Substitutions in a nanobody against an archaeal acyl-CoA hydrolase

Target, an acyl-CoA hydrolase from Archaea: MANEDQKSWKDSYTAIERLVLPPDTNIFNALYGGRLVEWIDNVASIVSFKHSRRRTVTGSMDSIFFLSQIRMGDIVTMKGRINYVGKTTMEIEVDVFSEESLTGERKFATKAYLTYVAIDQNGKATSVPRLKLETEDDKRRFKEGEERSRERTAKLNSVKEEAKAYDLS

Starting nanobody (each chain is numbered sequentially): QVQLVESGGGLVQAGGSLRLSCGASGTDRPIDLMGWYRQASGKQRELVASIDTYGDPNYADSVKGRFTISRDNAKNTVYLQMNSLKPEDTAVYYCKALLFTRYGPEPYWGQGTQVTVSS

Backbone model:
């Protein structure tokens, strides 16, 4: 019997479509990278909220590699799924597709990884439900997410140690 | 090294069916997008169908309603069920996989399998 504090990634899965409009684009009619990041963050925040049912804040975003330009008039589909949970943190993956609106031609535009932290009403980090791992793909994603989480933690600790070394107090 | 191995091609009469399979090996990373492309003699390679990790398919207009793509995420395998085959479906069919790694996107192609539809 599954623990009631465990949730499937399917319980928080979120997919959103947006039409790229002129205000979303630069002078060459390409979607601003910053606008796309905003849309990605919105999708991931919804996933984090649905999983935790707590207030959440963005903790980090990993580097994003764009495969192709997204143009004015394209349809952008963003699919957000939780991969990994720590004690208070959630790693969410957002897959981004673009589709030419008149032809239906679809391309995989990018993938993003975001980390969200659940917080209580006092702004302190609070625990999140565990993630139910039902398939081999679930387990593989969790293991990879855990590895990325350790890398993020090691990078943060390294930056903190460097900051201490440069302290001029 | 990711390797893709196609199977299931062959000769079939018009109106018949074939099922293509493509297995991926040599990776412990999730395959983000799998699909099928085809190239007829003297023509450019074109998308036939693709499917993401969520099972959501995308089809070329010329095959909608006749072909069905599916995947088994546990086996990293993609399938293409081709029904109501026409002579114009004759081509070499290539499997494609796209993986996003921490170093960026990495596309991989199979060697191809011949499908021949006779009238």
């Amino acid at each position: 019997m599954a623990n009631e504090d465990q949730k499937s990634w399917k319980d928080s899965y979120t997919a959103i479509e947006r039409l790229v409009l002129p205000p979303d684009t630069n002078i060459f009619n390409a979607l601003y990278g910053g606008r796309l990041v905003e849309w990605i963050d919105n999708v991931a925040s919804i996933v984090s909220f649905k999983h935790s049912r707590r207030r959440t804040v963005t903790g980090s975003m990993d580097s994003i590699f764009f495969l192709s330009q997204i143009r004015m008039g394209d349809i952008v589909t963003m699919k957000g799924r939780i991969n990994y949970v720590g004690k208070t943190t959630m790693e969410i993956e957002v897959d981004v597709f673009s589709e030419e609106s008149l032809t239906g031609e679809r391309k995989f535009a990018t993938k993003a990884y975001l980390t969200y932290v659940a917080i209580d009403q006092n702004g302190k980090a609070t625990s999140v439900p565990r993630l139910k791992l039902e398939t081999e793909d679930d387990k593989r994603r969790f293991k990879e997410g855990e590895e990325r989480s350790r890398e993020r933690t090691a990078k943060l600790n390294s930056v903190k140690e460097e900051a201490k070394a440069y302290d001029l107090s | 090294q990711v390797q893709l191995v196609e199977s299931g091609g062959g000769l079939v009469q018009a109106g018949g069916s074939l099922r293509l399979s493509c297995g991926a090996s040599g990776t412990d990373r999730p395959i983000d997008l799998m699909g099928w492309y085809r190239q007829a003699s003297g023509k450019q390679r074109e998308l036939v169908a693709s499917i993401d990790t969520y099972g959501d398919p995308n089809y070329a207009d010329s095959v909608k309603g006749r072909f069905t793509i599916s995947r088994d995420n546990a086996k990293n395998t993609v399938y293409l069920q081709m029904n109501s085959l026409k002579p114009e479906d004759t081509a070499v069919y290539y499997c494609k996989a796209l993986l996003f790694t921490r170093y960026g996107p990495e596309p991989y192609w199979g060697q191809g399998t011949q499908v021949t539809v006779s009238s």

All structures here are predicted, and every binding outcome is inferred from them rather than measured.

Round 1. Q: What does p.Asp52Glu, in the binder's CDR2, do to the starting design? A: It is predicted to destabilize the complex greatly. Binder Asp52 forms a salt bridge with target Lys79 and rests against target Phe97, whereas the variant cannot be placed reliably. Glutamate keeps the charge but adds a methylene, which suggests that reach matters here.

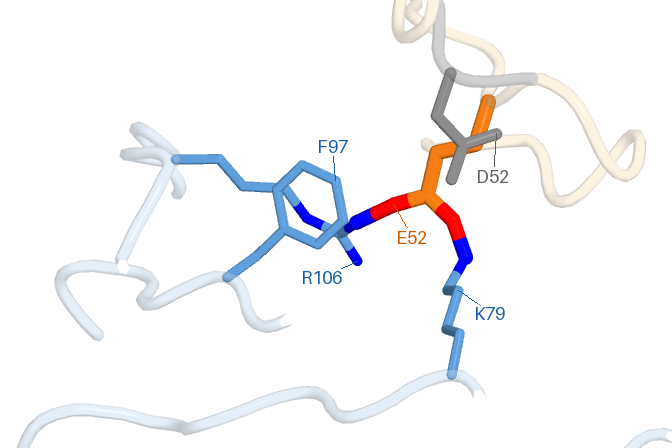
Substitution p.Asp52Glu, with the old side chain in gray, the new one in orange, and target Lys79, Phe97 and Arg106 in blue. Only one of the repeated predictions is pictured each time, with dashes for its possible hydrogen bonds; the text follows the consensus of the predictions, so the two can differ.

Round 2. Q: How does the starting design fare with p.Phe100His/p.Arg102Thr in CDR3? A: The variant is expected to be a weaker binder. Binder Phe100 lies against target Leu67, Phe108, Thr110 and Lys111, while binder Arg102 pairs with target Glu151. The new arrangement is uncertain, and either the more polar ring or the lost charge could be responsible.

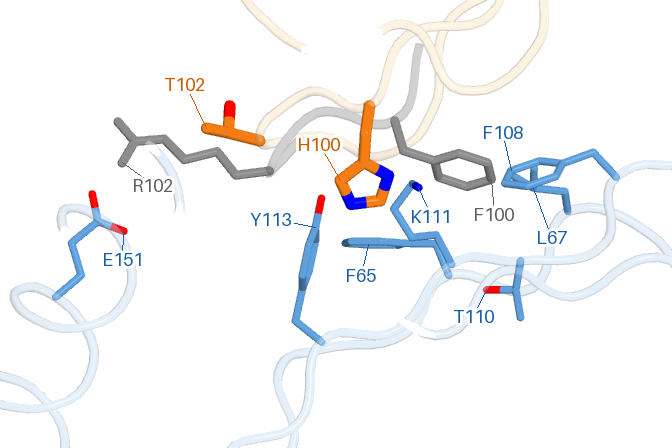
Substitutions p.Phe100His/p.Arg102Thr near target Leu67, Phe108, Lys111 and Glu151.

Round 3. Q: What follows from p.Asp32Trp/p.Phe100Lys, spanning CDR1 and CDR3? A: By the model, this design is far less likely to bind than the start. It gives up binder Asp32's salt bridge to target Lys111 and replaces the ring beside that lysine with a positive charge. No dependable pose emerges, so crowding and repulsion are only possible explanations.

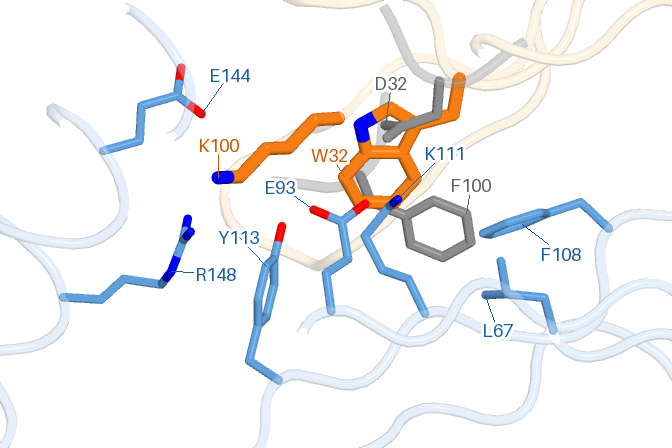
Substitutions p.Asp32Trp/p.Phe100Lys with target Leu67, Glu93, Phe108 and Lys111.

Round 4. Q: What happens when prolines in CDR1 and CDR3 are replaced, in p.Pro30Trp/p.Pro105Val? A: The pair is predicted to be harmful. Binder Pro30 touches target Arg140, but the tryptophan meets target Asp137 and Arg141 instead. Binder Pro105 covers target Phe65 and Leu67, and valine retains only Leu67. Either shift in packing might account for the setback.

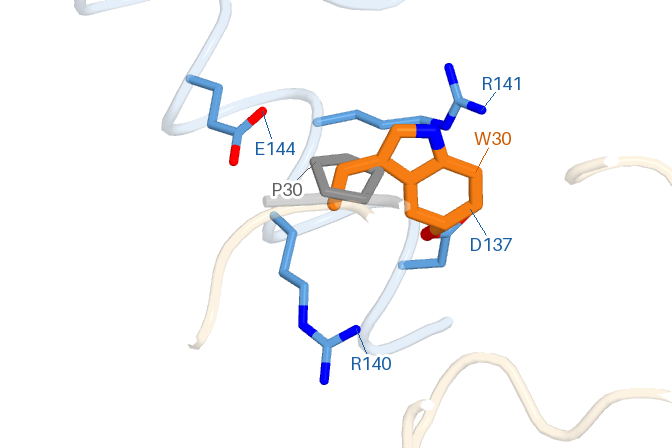
Substitution p.Pro30Trp beside target Asp137, Arg140, Arg141 and Glu144.

Round 5. Q: How does p.Arg29Phe/p.Asp56Glu, in CDR1 and CDR2, compare with the start? A: A much weaker binder is expected. Originally, binder Arg29 forms a salt bridge with target Glu144, as binder Asp56 does with target Lys79. Phenylalanine cannot pair with an acid, and glutamate may overreach, but the variant's placement is too doubtful to tell which matters.

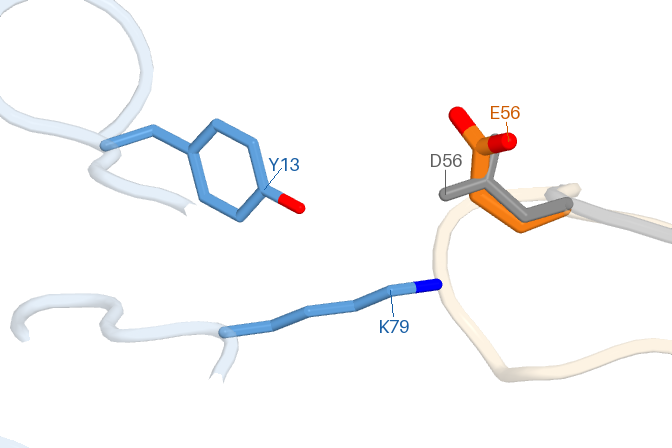
Substitution p.Asp56Glu, laid onto the earlier design's pose, with target Tyr13 and Lys79.

Round 6. Q: What is the effect of p.Pro30Arg alone, in CDR1? A: It is predicted to stabilize the complex greatly, and the variant becomes the current lead. Binder Arg30 keeps the contact with target Arg140, adds packing against target Arg141 and forms a salt bridge with target Glu93, despite the nearby positive charges of target Lys111 and Arg141. Its backbone also hydrogen bonds to target Glu144. Proline has no amide hydrogen to donate, so this bond plausibly contributes. Elsewhere, binder Arg29 gains a salt bridge to target Glu147, and binder Asn58 bonds to the backbone of target Arg106.

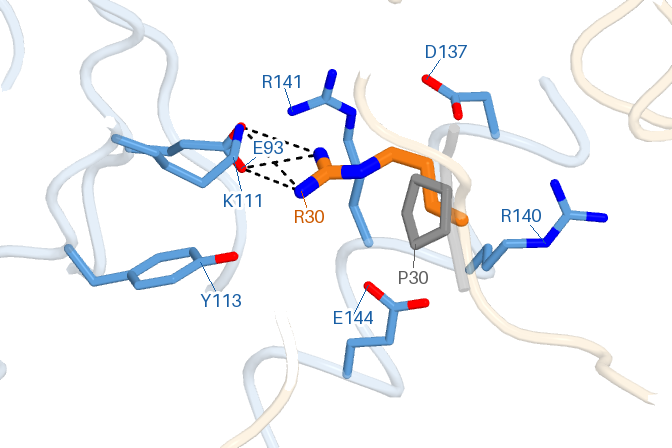
Substitution p.Pro30Arg among target Glu93, Lys111, Arg140, Arg141 and Glu144.

Round 7. Q: How does the current lead respond to p.Asp32Trp/p.Leu98Met, in CDR1 and CDR3? A: The change is predicted to be very harmful. Binder Trp32 trades the salt bridge with target Lys111 for hydrogen bonds to target Glu93 and Asp95, and binder Met98 settles against target Phe108, which leucine only grazed. However, binder Asp28 loses its backbone bond to target Arg140, and binder Arg29 loses contacts with target Glu144 and Glu147. The added bulk may displace CDR1, outweighing the local gains.

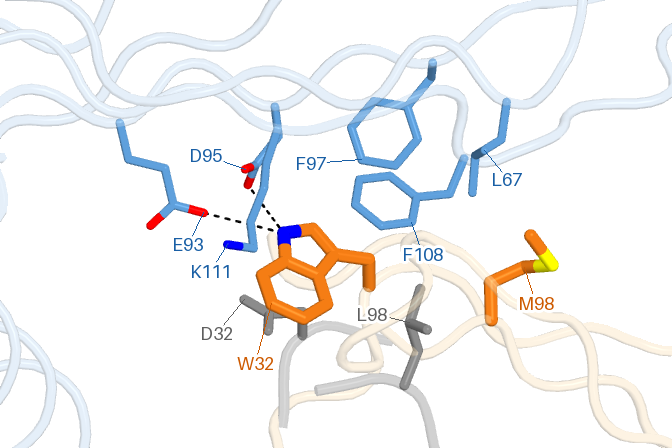
Substitutions p.Asp32Trp/p.Leu98Met with target Glu93, Asp95, Phe108 and Lys111.

Round 8. Q: What comes of p.Asp52Met/p.Pro57Asp, both in CDR2? A: The design is far less likely to bind than the current lead, by the model, and has no trustworthy pose. Methionine cannot preserve binder Asp52's salt bridge to target Lys79. Binder Pro57 only brushes target Arg106, but its rigidity could support the loop, so either substitution may contribute.

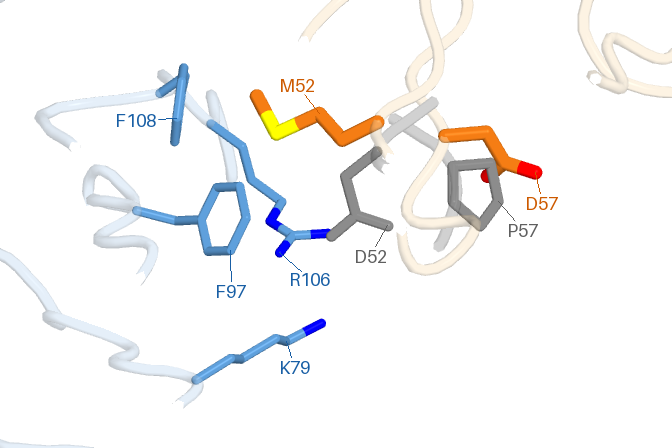
Substitutions p.Asp52Met/p.Pro57Asp near target Lys79, Phe97, Arg106 and Phe108.

Round 9. Q: What if a CDR2 acid becomes its amide, in p.Asp56Asn? A: This is predicted to destabilize the complex severely. Asparagine is about the size of binder Asp56 but lacks the charge that pairs with target Lys79. Although the new contacts cannot be established, this single substitution suggests that the salt bridge is important.

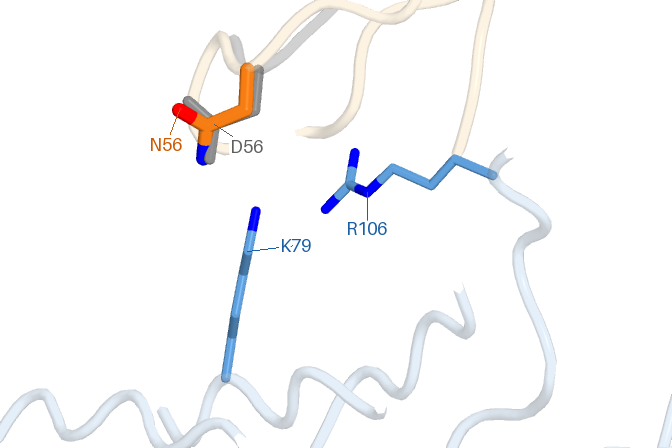
Substitution p.Asp56Asn beside target Lys79 and Arg106.

Round 10. Q: Where does p.Asp52Tyr/p.Phe100His, in CDR2 and CDR3, leave the design? A: It is expected to be a far weaker binder than the current lead. A bulky neutral ring replaces the acid facing target Lys79, and a more polar ring replaces the phenylalanine against target Leu67, Phe108 and Lys111. Both could hurt, and no convincing binding geometry is found.

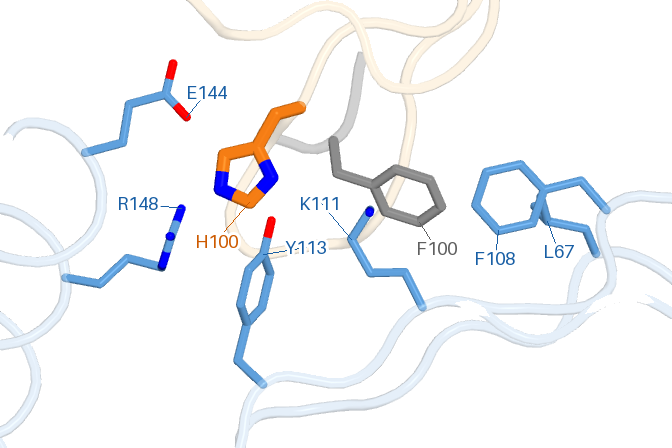
Substitution p.Phe100His, laid onto the earlier design's pose, with target Leu67, Phe108, Lys111 and Tyr113.

Round 11. Q: What does p.Asp32Ser do in CDR1? A: It is predicted to be harmless but no real help, so the current lead stays. Binder Ser32 hydrogen bonds to target Lys111 in place of the salt bridge. Removing a negative charge near target Glu93 may offset that loss. Binder Arg30 also comes close to the like charge of target Arg148.

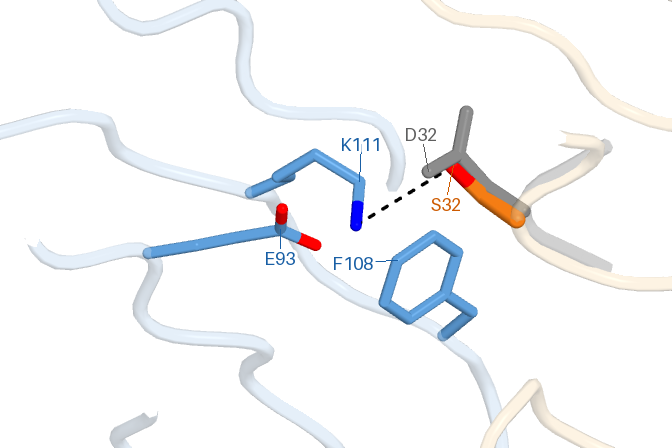
Substitution p.Asp32Ser with target Glu93, Phe108 and Lys111.

Round 12. Q: How does CDR2 take p.Tyr54Phe/p.Pro57Glu? A: By the model, the variant is much less likely to bind, and its position on the target is unresolved. Binder Tyr54 nestles among target Trp9, Tyr13, Lys79 and Arg81. Phenylalanine drops a hydroxyl that may suit this partly polar site, but replacing binder Pro57, which hardly reaches target Arg106, could also reshape the loop.

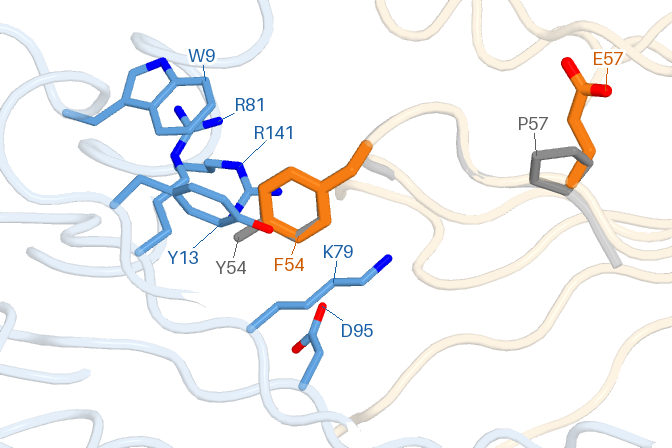
Substitutions p.Tyr54Phe/p.Pro57Glu with target Trp9, Tyr13, Lys79 and Arg81.

Round 13. Q: What is the result of p.Leu98Phe/p.Phe100Asn in CDR3? A: The pair is predicted to be highly harmful. Binder Phe98 finds no lasting contact, while binder Asn100 exchanges packing against target Leu67, Phe108 and Lys111 for a hydrogen bond to target Tyr113. Contacts in the other loops also lapse, including binder Asp52 against target Phe97. The polar bond may be poor compensation for the lost nonpolar surface.

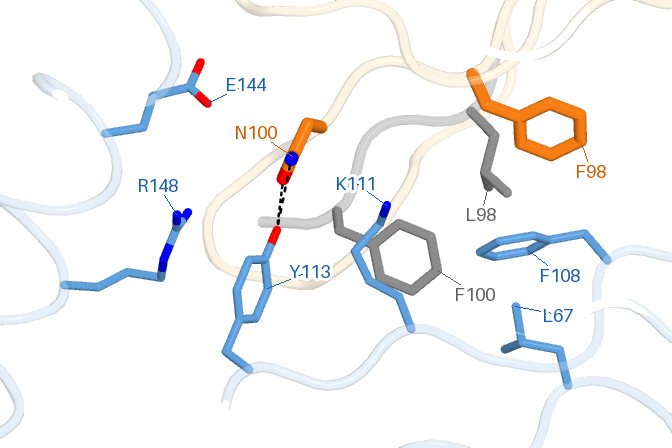
Substitutions p.Leu98Phe/p.Phe100Asn near target Leu67, Phe108, Lys111 and Tyr113.

Round 14. Q: How does p.Asp32Ser/p.Pro107His, in CDR1 and CDR3, compare with the current lead? A: It is expected to be a stronger binder, and both substitutions carry forward. Binder Ser32 again hydrogen bonds to target Lys111 and now touches target Phe108. Binder Arg30 gains a salt bridge to target Glu144, and binder Leu98 closes on target Leu67, though binder Asn58 loses its bond to target Arg106. Since serine alone made little difference, binder His107 appears to matter, at least in this pairing. Neither it nor the proline it replaces holds a steady target contact, so its effect is presumably indirect.

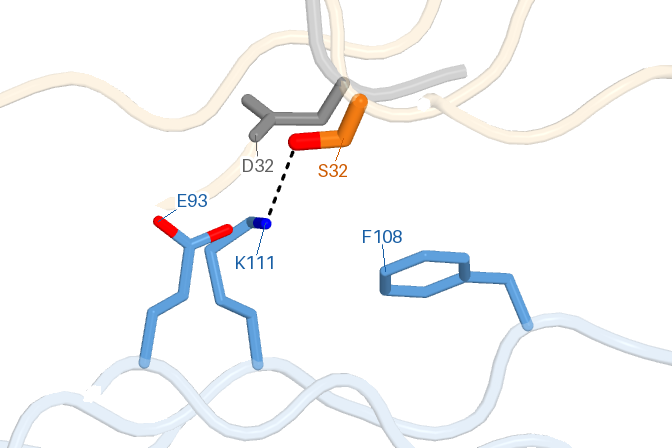
Substitution p.Asp32Ser beside target Glu93, Phe108 and Lys111.

Round 15. Q: What happens with p.Arg30Val/p.Thr53Ser, in CDR1 and CDR2? A: Together they are predicted to be helpful, and this variant becomes the current lead. Binder Val30 gives up salt bridges to target Glu93 and Glu144, but lies against target Arg140, Arg141 and Glu144 and keeps the backbone bond to Glu144. It also removes a positive charge near target Lys111, Arg141 and Arg148. Binder Ser53, like threonine, hydrogen bonds to target Arg141. Reduced repulsion is a plausible reason, though neither substitution is tested alone.

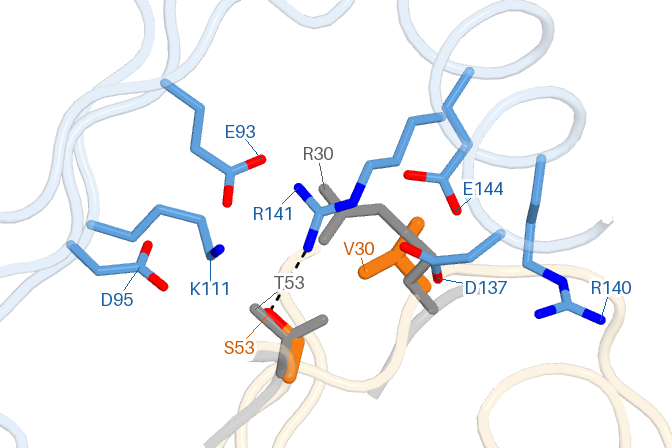
Substitutions p.Arg30Val/p.Thr53Ser among target Glu93, Lys111, Arg140, Arg141 and Glu144.

Round 16. Q: What does p.Arg29Lys/p.Pro105Ile do, in CDR1 and CDR3? A: It is predicted to destabilize the complex and is not kept. Binder Lys29 still touches target Glu144, binder Ile105 still covers target Phe65 and Leu67, and binder Phe100 even gains packing against target Leu67 and Thr110. The contacts do not explain this result.

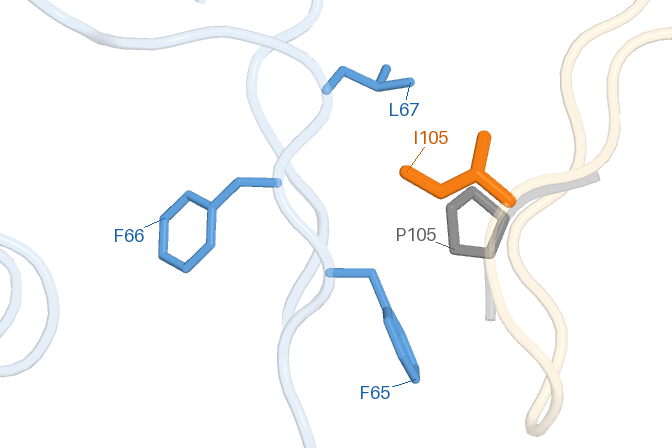
Substitution p.Pro105Ile with target Phe65, Phe66 and Leu67.

The best design overall comes from round 15. It carries p.Pro30Val/p.Asp32Ser/p.Thr53Ser/p.Pro107His, has a confidently predicted interface, and is expected to be a far stronger binder than the start.

Its sequence: QVQLVESGGGLVQAGGSLRLSCGASGTDRVISLMGWYRQASGKQRELVASIDSYGDPNYADSVKGRFTISRDNAKNTVYLQMNSLKPEDTAVYYCKALLFTRYGPEHYWGQGTQVTVSS

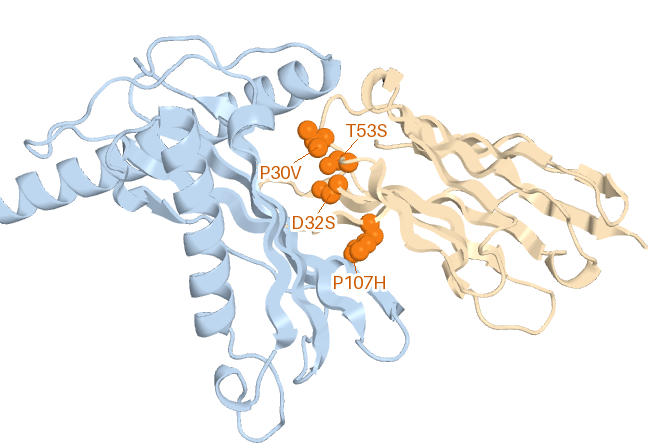
The whole final complex, with the target in pale blue, the binder in pale orange, and side chains that differ from the start as orange spheres.

In the binder's CDR1, the predictions favor a residue at position 30 that packs along the target helix at Arg140 and Arg141 while bonding through its backbone to target Glu144. Arginine and valine both do this, so a charge seems unnecessary. Binder position 32 suits a small polar partner for target Lys111, either serine or aspartate.

In CDR2, they favor short acids at binder positions 52 and 56, both paired with target Lys79. The best design also has a small hydroxyl side chain at 53 for target Arg141, and tyrosine at 54 against target Trp9 and Tyr13. In CDR3, they favor nonpolar binder Leu98, Phe100 and Pro105 over the target patch of Phe65, Leu67 and Phe108, with binder His107 apparently helping indirectly.

The predictions argue most directly against lengthening binder Asp52 or neutralizing binder Asp56. They also disfavor binders with tryptophan at 30 or 32, a polar or charged residue at 100, or replacements for Arg29, Tyr54, Pro57, Leu98 or Pro105, although that evidence comes only from paired substitutions.